The starting design is a 79-residue helical minibinder that lays its second helix across the Smr domain of endonuclease MutS2 from Leuconostoc mesenteroides subsp. mesenteroides. The structures here are modeled, and every effect on binding is a computed estimate that no experiment has tested.

Target sequence: LDLRGVRYEAALTELDRYLDTAVLANISPVEIIHGKGTGALRQGVTEFLRSDRRVKSYHFASANAGGDGATIVELK

Starting design: SEEGKRIIKAVGDELIREMKRLRASPSTIRRFYLEFLTAVDADVYEAEKRGIPITAEVMQKIADEAFRDVLAMVKRFLQ

Modelled complex:
């Protein structure tokens, strides 16, 4: 899921919908591309994931896979 | 860039002052500050994708537009 260029509330709405779809399709892990920029979207995505019941774990991608511009999410 | 970061900070600080004048709660201020920063990031991303150099003038225009857009959102939210 690529959220670059997406405004904050729209991005969180897209993320929420995406996670529902991934859970129903039994797809895990998934990649969330939020970019670096000011770090605002990264912060919002991280906060969303930290409190989300569908999420087993998450971590920033490796430097070769986008680094802290992407988050890898493992679903329950 | 240092100049771009300074511009974003200056405009963002003004947005915070305006939200305080409107008596927005701390959580509302935090939410719409993130909205502002993300709007700036989105417009910078689109400009770079189109090959537009991110000069101080371009950054100022982006930040001013984001300020105007987000302040309107804040006013609507608080009504």
């Amino acid at each position: 899921l690529d959220l670059r260029g997406v405004r904050y509330e729209a991005a969180l709405t897209e993320l929420d919908r995406y996670l529902d779809t991934a859970v129903l399709a039994n797809i895990s892990p998934v990649e969330i591309i939020h970019g670096k920029g000011t770090g605002a979207l990264r912060q919002g995505v991280t906060e969303f994931l930290r409190s989300d019941r569908r999420v087993k774990s998450y971590h920033f991608a490796s430097a070769n896979a986008g680094g802290d511009g992407a988050t890898i999410v493992e679903l329950k | 860039s240092e100049e771009g970061k300074r511009i974003i900070k200056a405009v963002g600080d003004e947005l915070i002052r305006e939200m305080k004048r409107l008596r927005a709660s701390p959580s509302t201020i935090r939410r719409f500050y993130l909205e502002f920063l993300t709007a700036v990031d989105a417009d910078v991303y689109e400009a770079e994708k189109r090959g537009i150099p991110i000069t101080a003038e371009v950054m100022q225009k982006i930040a001013d537009e984001a300020f105007r857009d987000v302040l309107a959102m804040v006013k609507r939210f608080l009504q």

Near one end of that helix, binder R30 and R31 form salt bridges with target E47 and E9, respectively. In the middle, binder L34, E35 and T38 gather around target Y8. Farther along, binder D41 meets the target loop carrying G37 and T38, while binder A42, D43 and Y45 face another loop, running from R4 to R7. Note that each chain has its own T38.

Each trial makes one or two substitutions in the current lead, the best design so far.

## Trial 1: R30N

Binder R30, which pairs with target E47, becomes a shorter, neutral asparagine. The variant scores about level with the starting design, which remains the current lead. N30 has no lasting contact with the target, suggesting that this salt bridge contributes little.

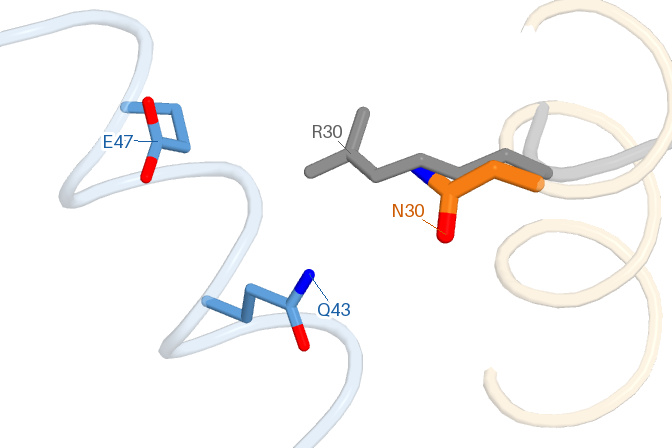
R30N beside target Q43 and E47, with the old side chain in gray, the new one in orange and target residues in blue. Here and below, any dashes link polar atoms that lie close in one sampled model; the description keeps to bonds found in a majority of the models.

## Trial 2: A39I

Binder A39 rests against target R7, and A39I puts a larger, branched side chain there. It scores far below the current lead. I39 still touches R7, but the salt bridge from binder D43 to that arginine disappears. The added bulk may disturb how R7 lies against the helix.

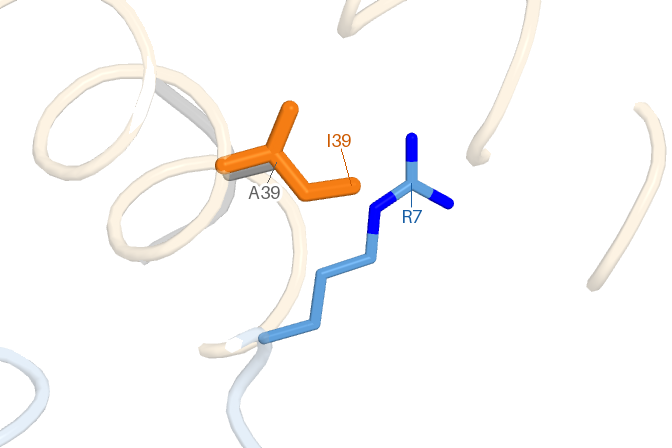
A39I next to target R7.

## Trial 3: R31H

Histidine replaces binder R31, the salt-bridge partner of target E9. The two designs score about the same, so R31 stays. H31 lies against target Y8 and E9 and hydrogen-bonds to E9, which plausibly makes up for the lost charge pair.

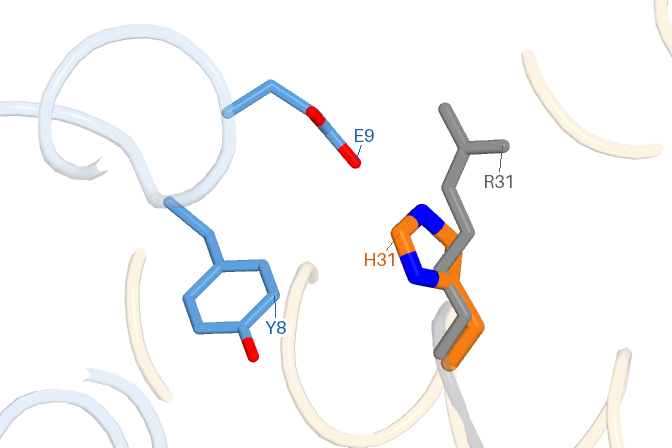
R31H with target Y8 and E9.

## Trial 4: A42Y

A42Y places an aromatic ring where the binder's alanine meets target G5. The result scores far below the current lead, and the model cannot place the binder reliably. Glycine lets a neighboring helix come very close, probably leaving no room for tyrosine.

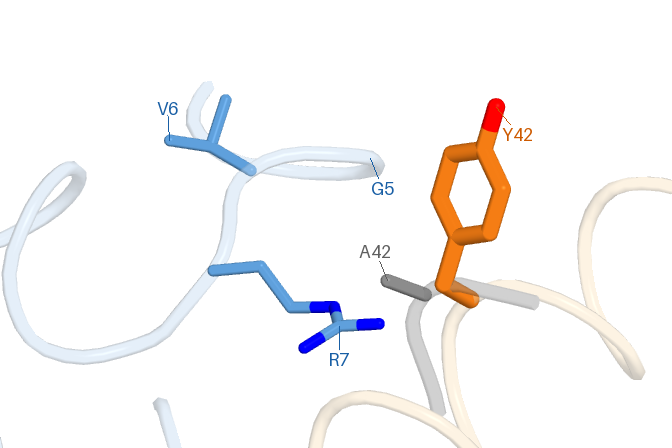
A42Y alongside target G5, V6 and R7.

## Trial 5: Y45A

Binder Y45 covers target R4 and G5, and Y45A trims it to a methyl group. This scores far below the current lead. No dependable binding arrangement emerges, suggesting that the broad ring helps hold this end of the helix on the loop.

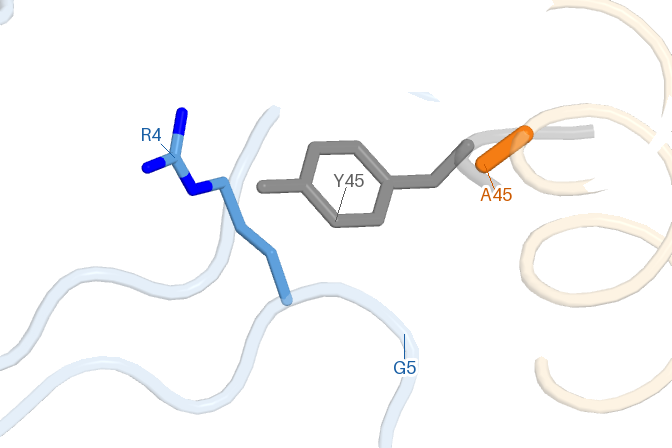
Y45A near target R4 and G5.

## Trial 6: R31E and D43E

Two salt-bridging binder residues change together: R31E reverses the charge facing target E9, and D43E lengthens the acid facing target R7. The pair scores below the current lead. E31 makes no sustained contact, and E43 only grazes R7. Repulsion between binder E31 and target E9 is a reasonable suspect, though the two effects cannot be separated.

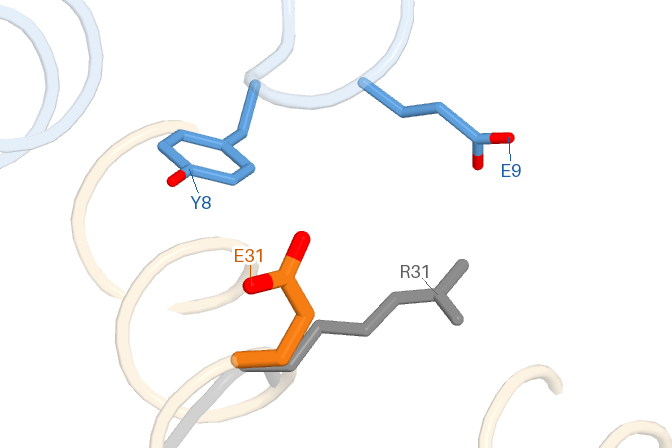
R31E with target Y8 and E9.

## Trial 7: D41Y

Binder D41 nestles against target G37 and T38, hydrogen-bonding to both the backbone and the side chain of that threonine. With tyrosine in its place, the design scores far below the current lead, and its position on the target becomes uncertain. A bulky ring is unlikely to reproduce the bonds that a compact carboxylate makes with this loop.

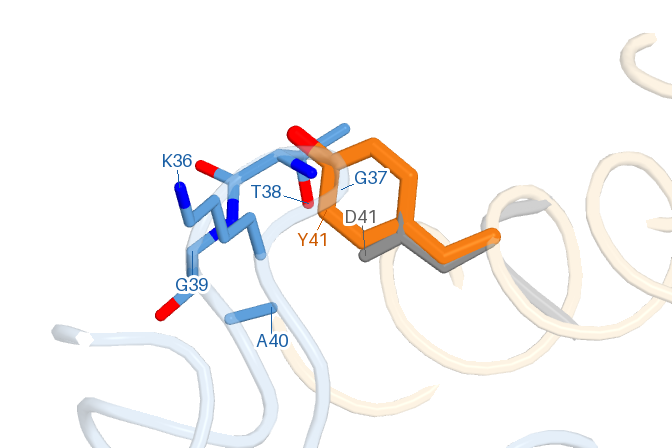
D41Y overlaid on the earlier design's pose, with target residues K36 through A40.

## Trial 8: Y45L

Leucine takes the place of binder Y45 over target R4 and G5. The variant scores below the current lead. L45 keeps the contact with R4 but loses G5. The drop is smaller than with alanine, consistent with a position that rewards coverage of the loop: leucine supplies some, and the flat tyrosine ring more.

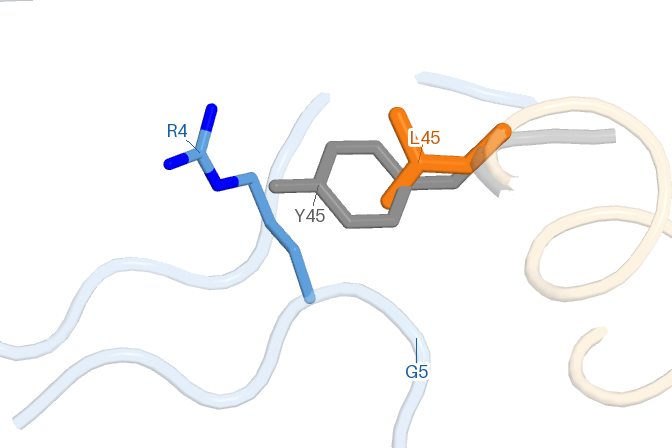
Y45L beside target R4 and G5.

## Trial 9: L34W

Binder L34 sits against target Y8 and A40. Enlarging it to tryptophan gives a design that scores far below the current lead. W34 touches target Y8 and Q43 but leaves A40, and its neighbors rearrange. Binder T38 gains a contact with target A40 and a hydrogen bond to the Y8 backbone, while binder E35 loses target Y8 and binder L37 loses target T38. The rigid ring probably shifts how the helix sits.

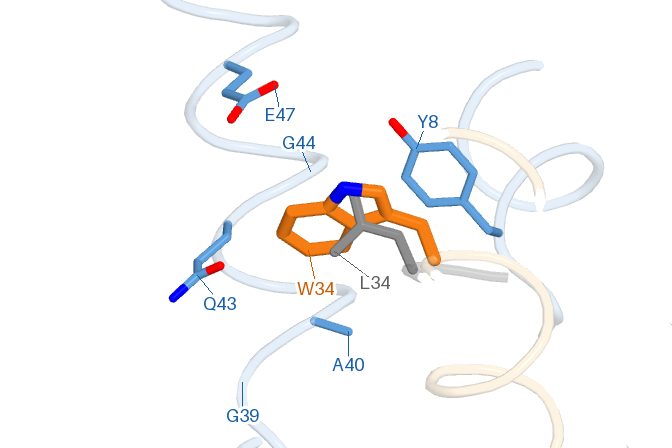
L34W among target Y8, G39, A40, Q43, G44 and E47.

## Trial 10: D41E and Y45G

D41E lengthens the binder acid bonded to target T38, and Y45G removes the ring lying over target R4 and G5. Together they score far below the current lead, with no convincing placement on the target. Given the Y45A result, losing the ring could be enough, so this says little about glutamate at position 41.

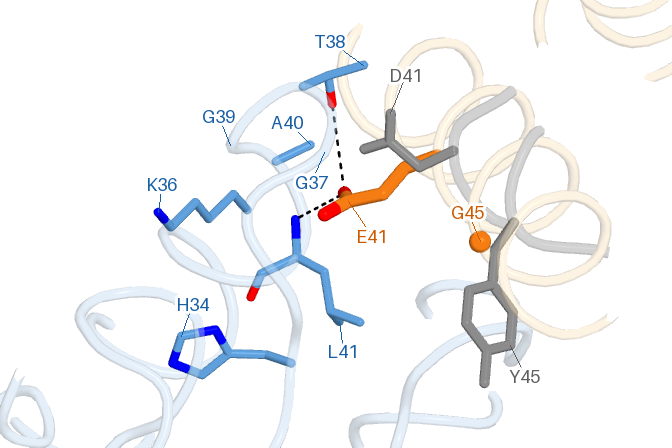
D41E and Y45G, with target H34 and K36 through L41.

## Trial 11: L34M and T38S

Binder L34, touching target Y8 and A40, becomes a flexible methionine. Binder T38, touching target R7 and Y8, loses a methyl group to become serine. The combination scores above the current lead, and both substitutions carry forward.

M34 reaches target Q43 while keeping Y8 and A40. S38 retains the threonine's contacts and adds a hydrogen bond to the backbone of target Y8. A closer fit may outweigh the salt bridge lost between binder D43 and target R7, but neither substitution can take the credit alone.

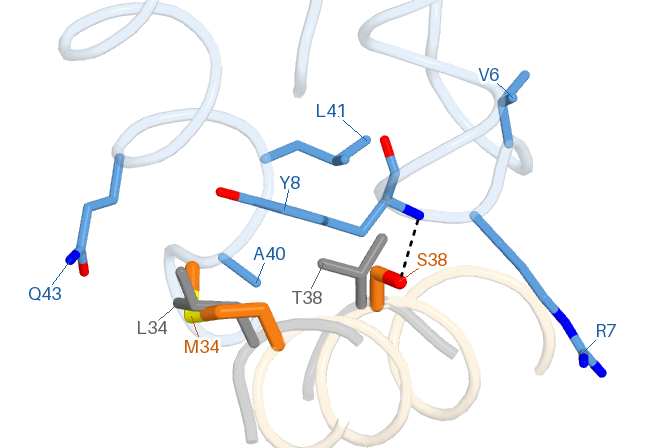
T38S and L34M with target V6, R7, Y8, A40, L41 and Q43.

## Trial 12: R30Y

Tyrosine replaces binder R30, the partner of target E47. This design scores above the current lead and takes its place. Y30 hydrogen-bonds to both Q43 and E47 on the target. Binder R31 also settles against target E9, and binder S38 against target L41. Tyrosine seems to have the reach that asparagine lacks, holding its hydroxyl near two polar partners.

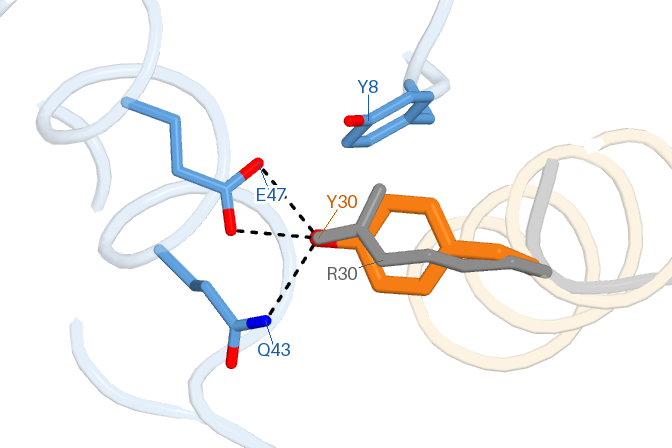
R30Y with target Y8, Q43 and E47.

## Trial 13: D41T

D41T puts a small, neutral, branched residue where the binder's aspartate meets target G37 and T38. It scores far below the current lead, and the model finds no trustworthy arrangement for the complex. Being small and polar is apparently insufficient, and the loop may need the carboxylate's shape or charge.

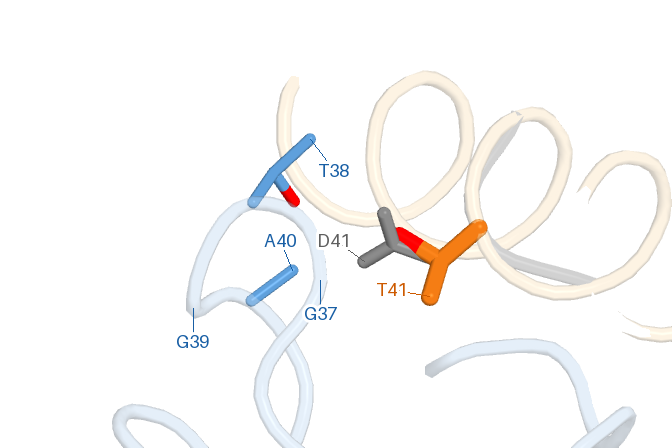
D41T superimposed on the earlier design's pose, with target G37, T38, G39 and A40.

## Trial 14: A42T

Binder A42, facing target G5, grows modestly into threonine. The variant scores below the current lead. T42 still touches G5, but binder S38 loses its contact with target L41. Even a little extra bulk may prop the helix away, a milder version of the crowding suspected with tyrosine.

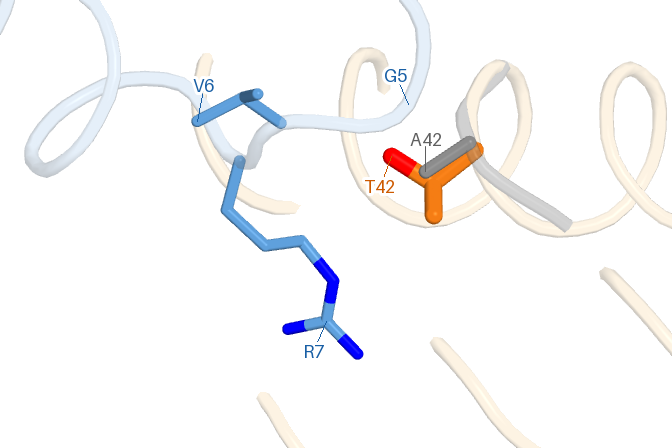
A42T beside target G5, V6 and R7.

## Trial 15: D41Y

Tyrosine again replaces the binder aspartate bonded to target T38, now with Y30, M34 and S38 present in the binder. The design scores far below the current lead and cannot be positioned reliably. The gains elsewhere do not appear to make D41 dispensable.

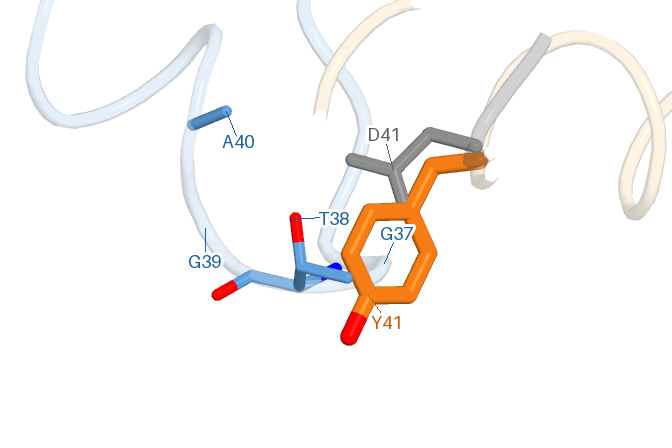
D41Y laid over the earlier design's pose, near target G37, T38, G39 and A40.

## Trial 16: M73E

Binder M73 lies on the third helix and has no regular contact with the target. Changed to glutamate, it gives a design that scores above the current lead, so M73E is kept. E73 forms a salt bridge with target R7, the arginine that binder D43 originally engaged. Binder E35 also comes against target Y8 and E9, despite sharing the latter's negative charge. The new charge pair likely helps by giving another helix a hold on the target.

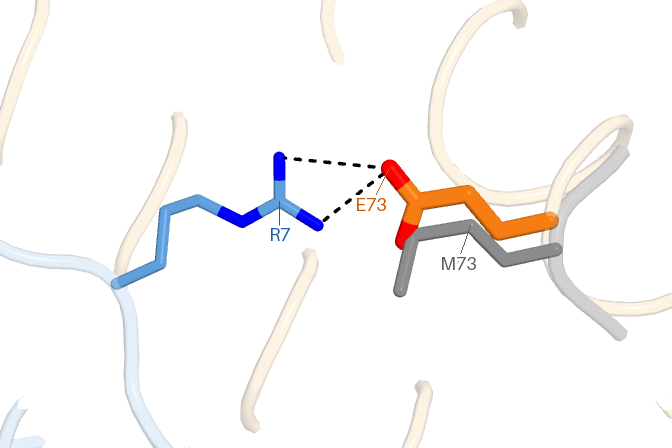
M73E with target R7.

## Trial 17: R31K and S38M

R31K keeps the binder's positive charge opposite target E9. S38M enlarges the serine that touches target R7, Y8 and L41 and bonds to the Y8 backbone. The pair scores far below the current lead, leaving the binding arrangement unresolved. Methionine lacks the hydroxyl and may overfill this spot, although a contribution from lysine cannot be excluded.

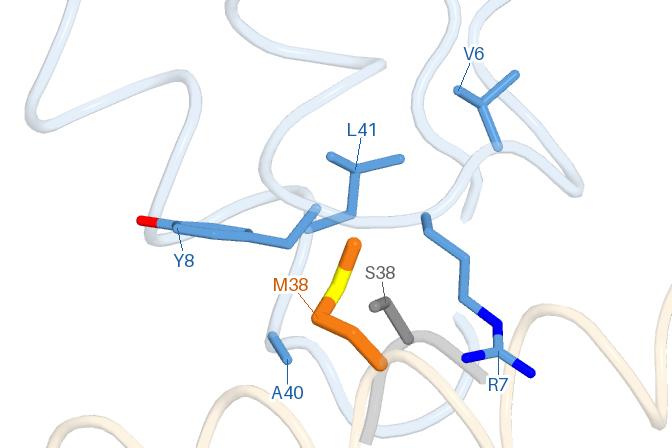
S38M among target V6, R7, Y8, A40 and L41.

## Trial 18: M34Q and E73W

M34Q puts a polar amide where the binder meets target Y8, A40 and Q43, while E73W replaces the acid paired with target R7. This combination scores below the current lead. Q34 retains only Y8, and W73 finds no consistent partner. Binder E35 also loses a salt bridge it had with target R7, and binder S38 loses target L41. Reduced packing and lost charge pairing could both contribute.

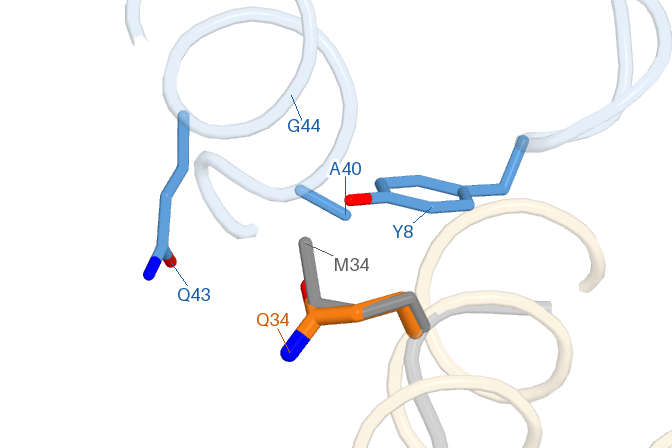
M34Q with target Y8, A40, Q43 and G44.

## What this target wants

The best design overall comes from trial 16 and carries R30Y, L34M, T38S and M73E. It scores far above the starting design, and its interface is predicted with confidence.

Final design: SEEGKRIIKAVGDELIREMKRLRASPSTIYRFYMEFLSAVDADVYEAEKRGIPITAEVMQKIADEAFRDVLAEVKRFLQ

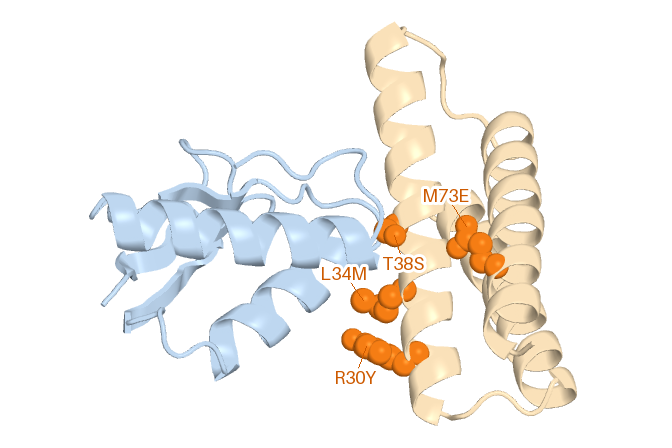
The final complex, with the target in pale blue, the binder in pale orange and side chains that differ from the start as orange spheres.

The predictions favor a helix lying close against two target loops. Binder position 41 prefers aspartate, hydrogen-bonded to target T38, over threonine or tyrosine. Position 45 does best with a broad tyrosine ring across target R4 and G5. Positions 39 and 42, facing target R7 and G5, favor alanine over the larger residues tried.

Around target Y8, the favored pairing is a flexible hydrophobic methionine at binder position 34 and a small, hydrogen-bonding serine at 38, a benefit seen only in combination. At the edges, the models prefer tyrosine at 30 to reach target Q43 and E47, and glutamate at 73 to pair with target R7. Arginine and histidine serve about equally at 31, opposite target E9.

For predicted binding, the things to avoid are replacing binder D41, shrinking Y45, enlarging A39 or A42, and putting tryptophan at 34. The paired substitutions also argue, less directly, against a long side chain at 38 or a negative charge at 31.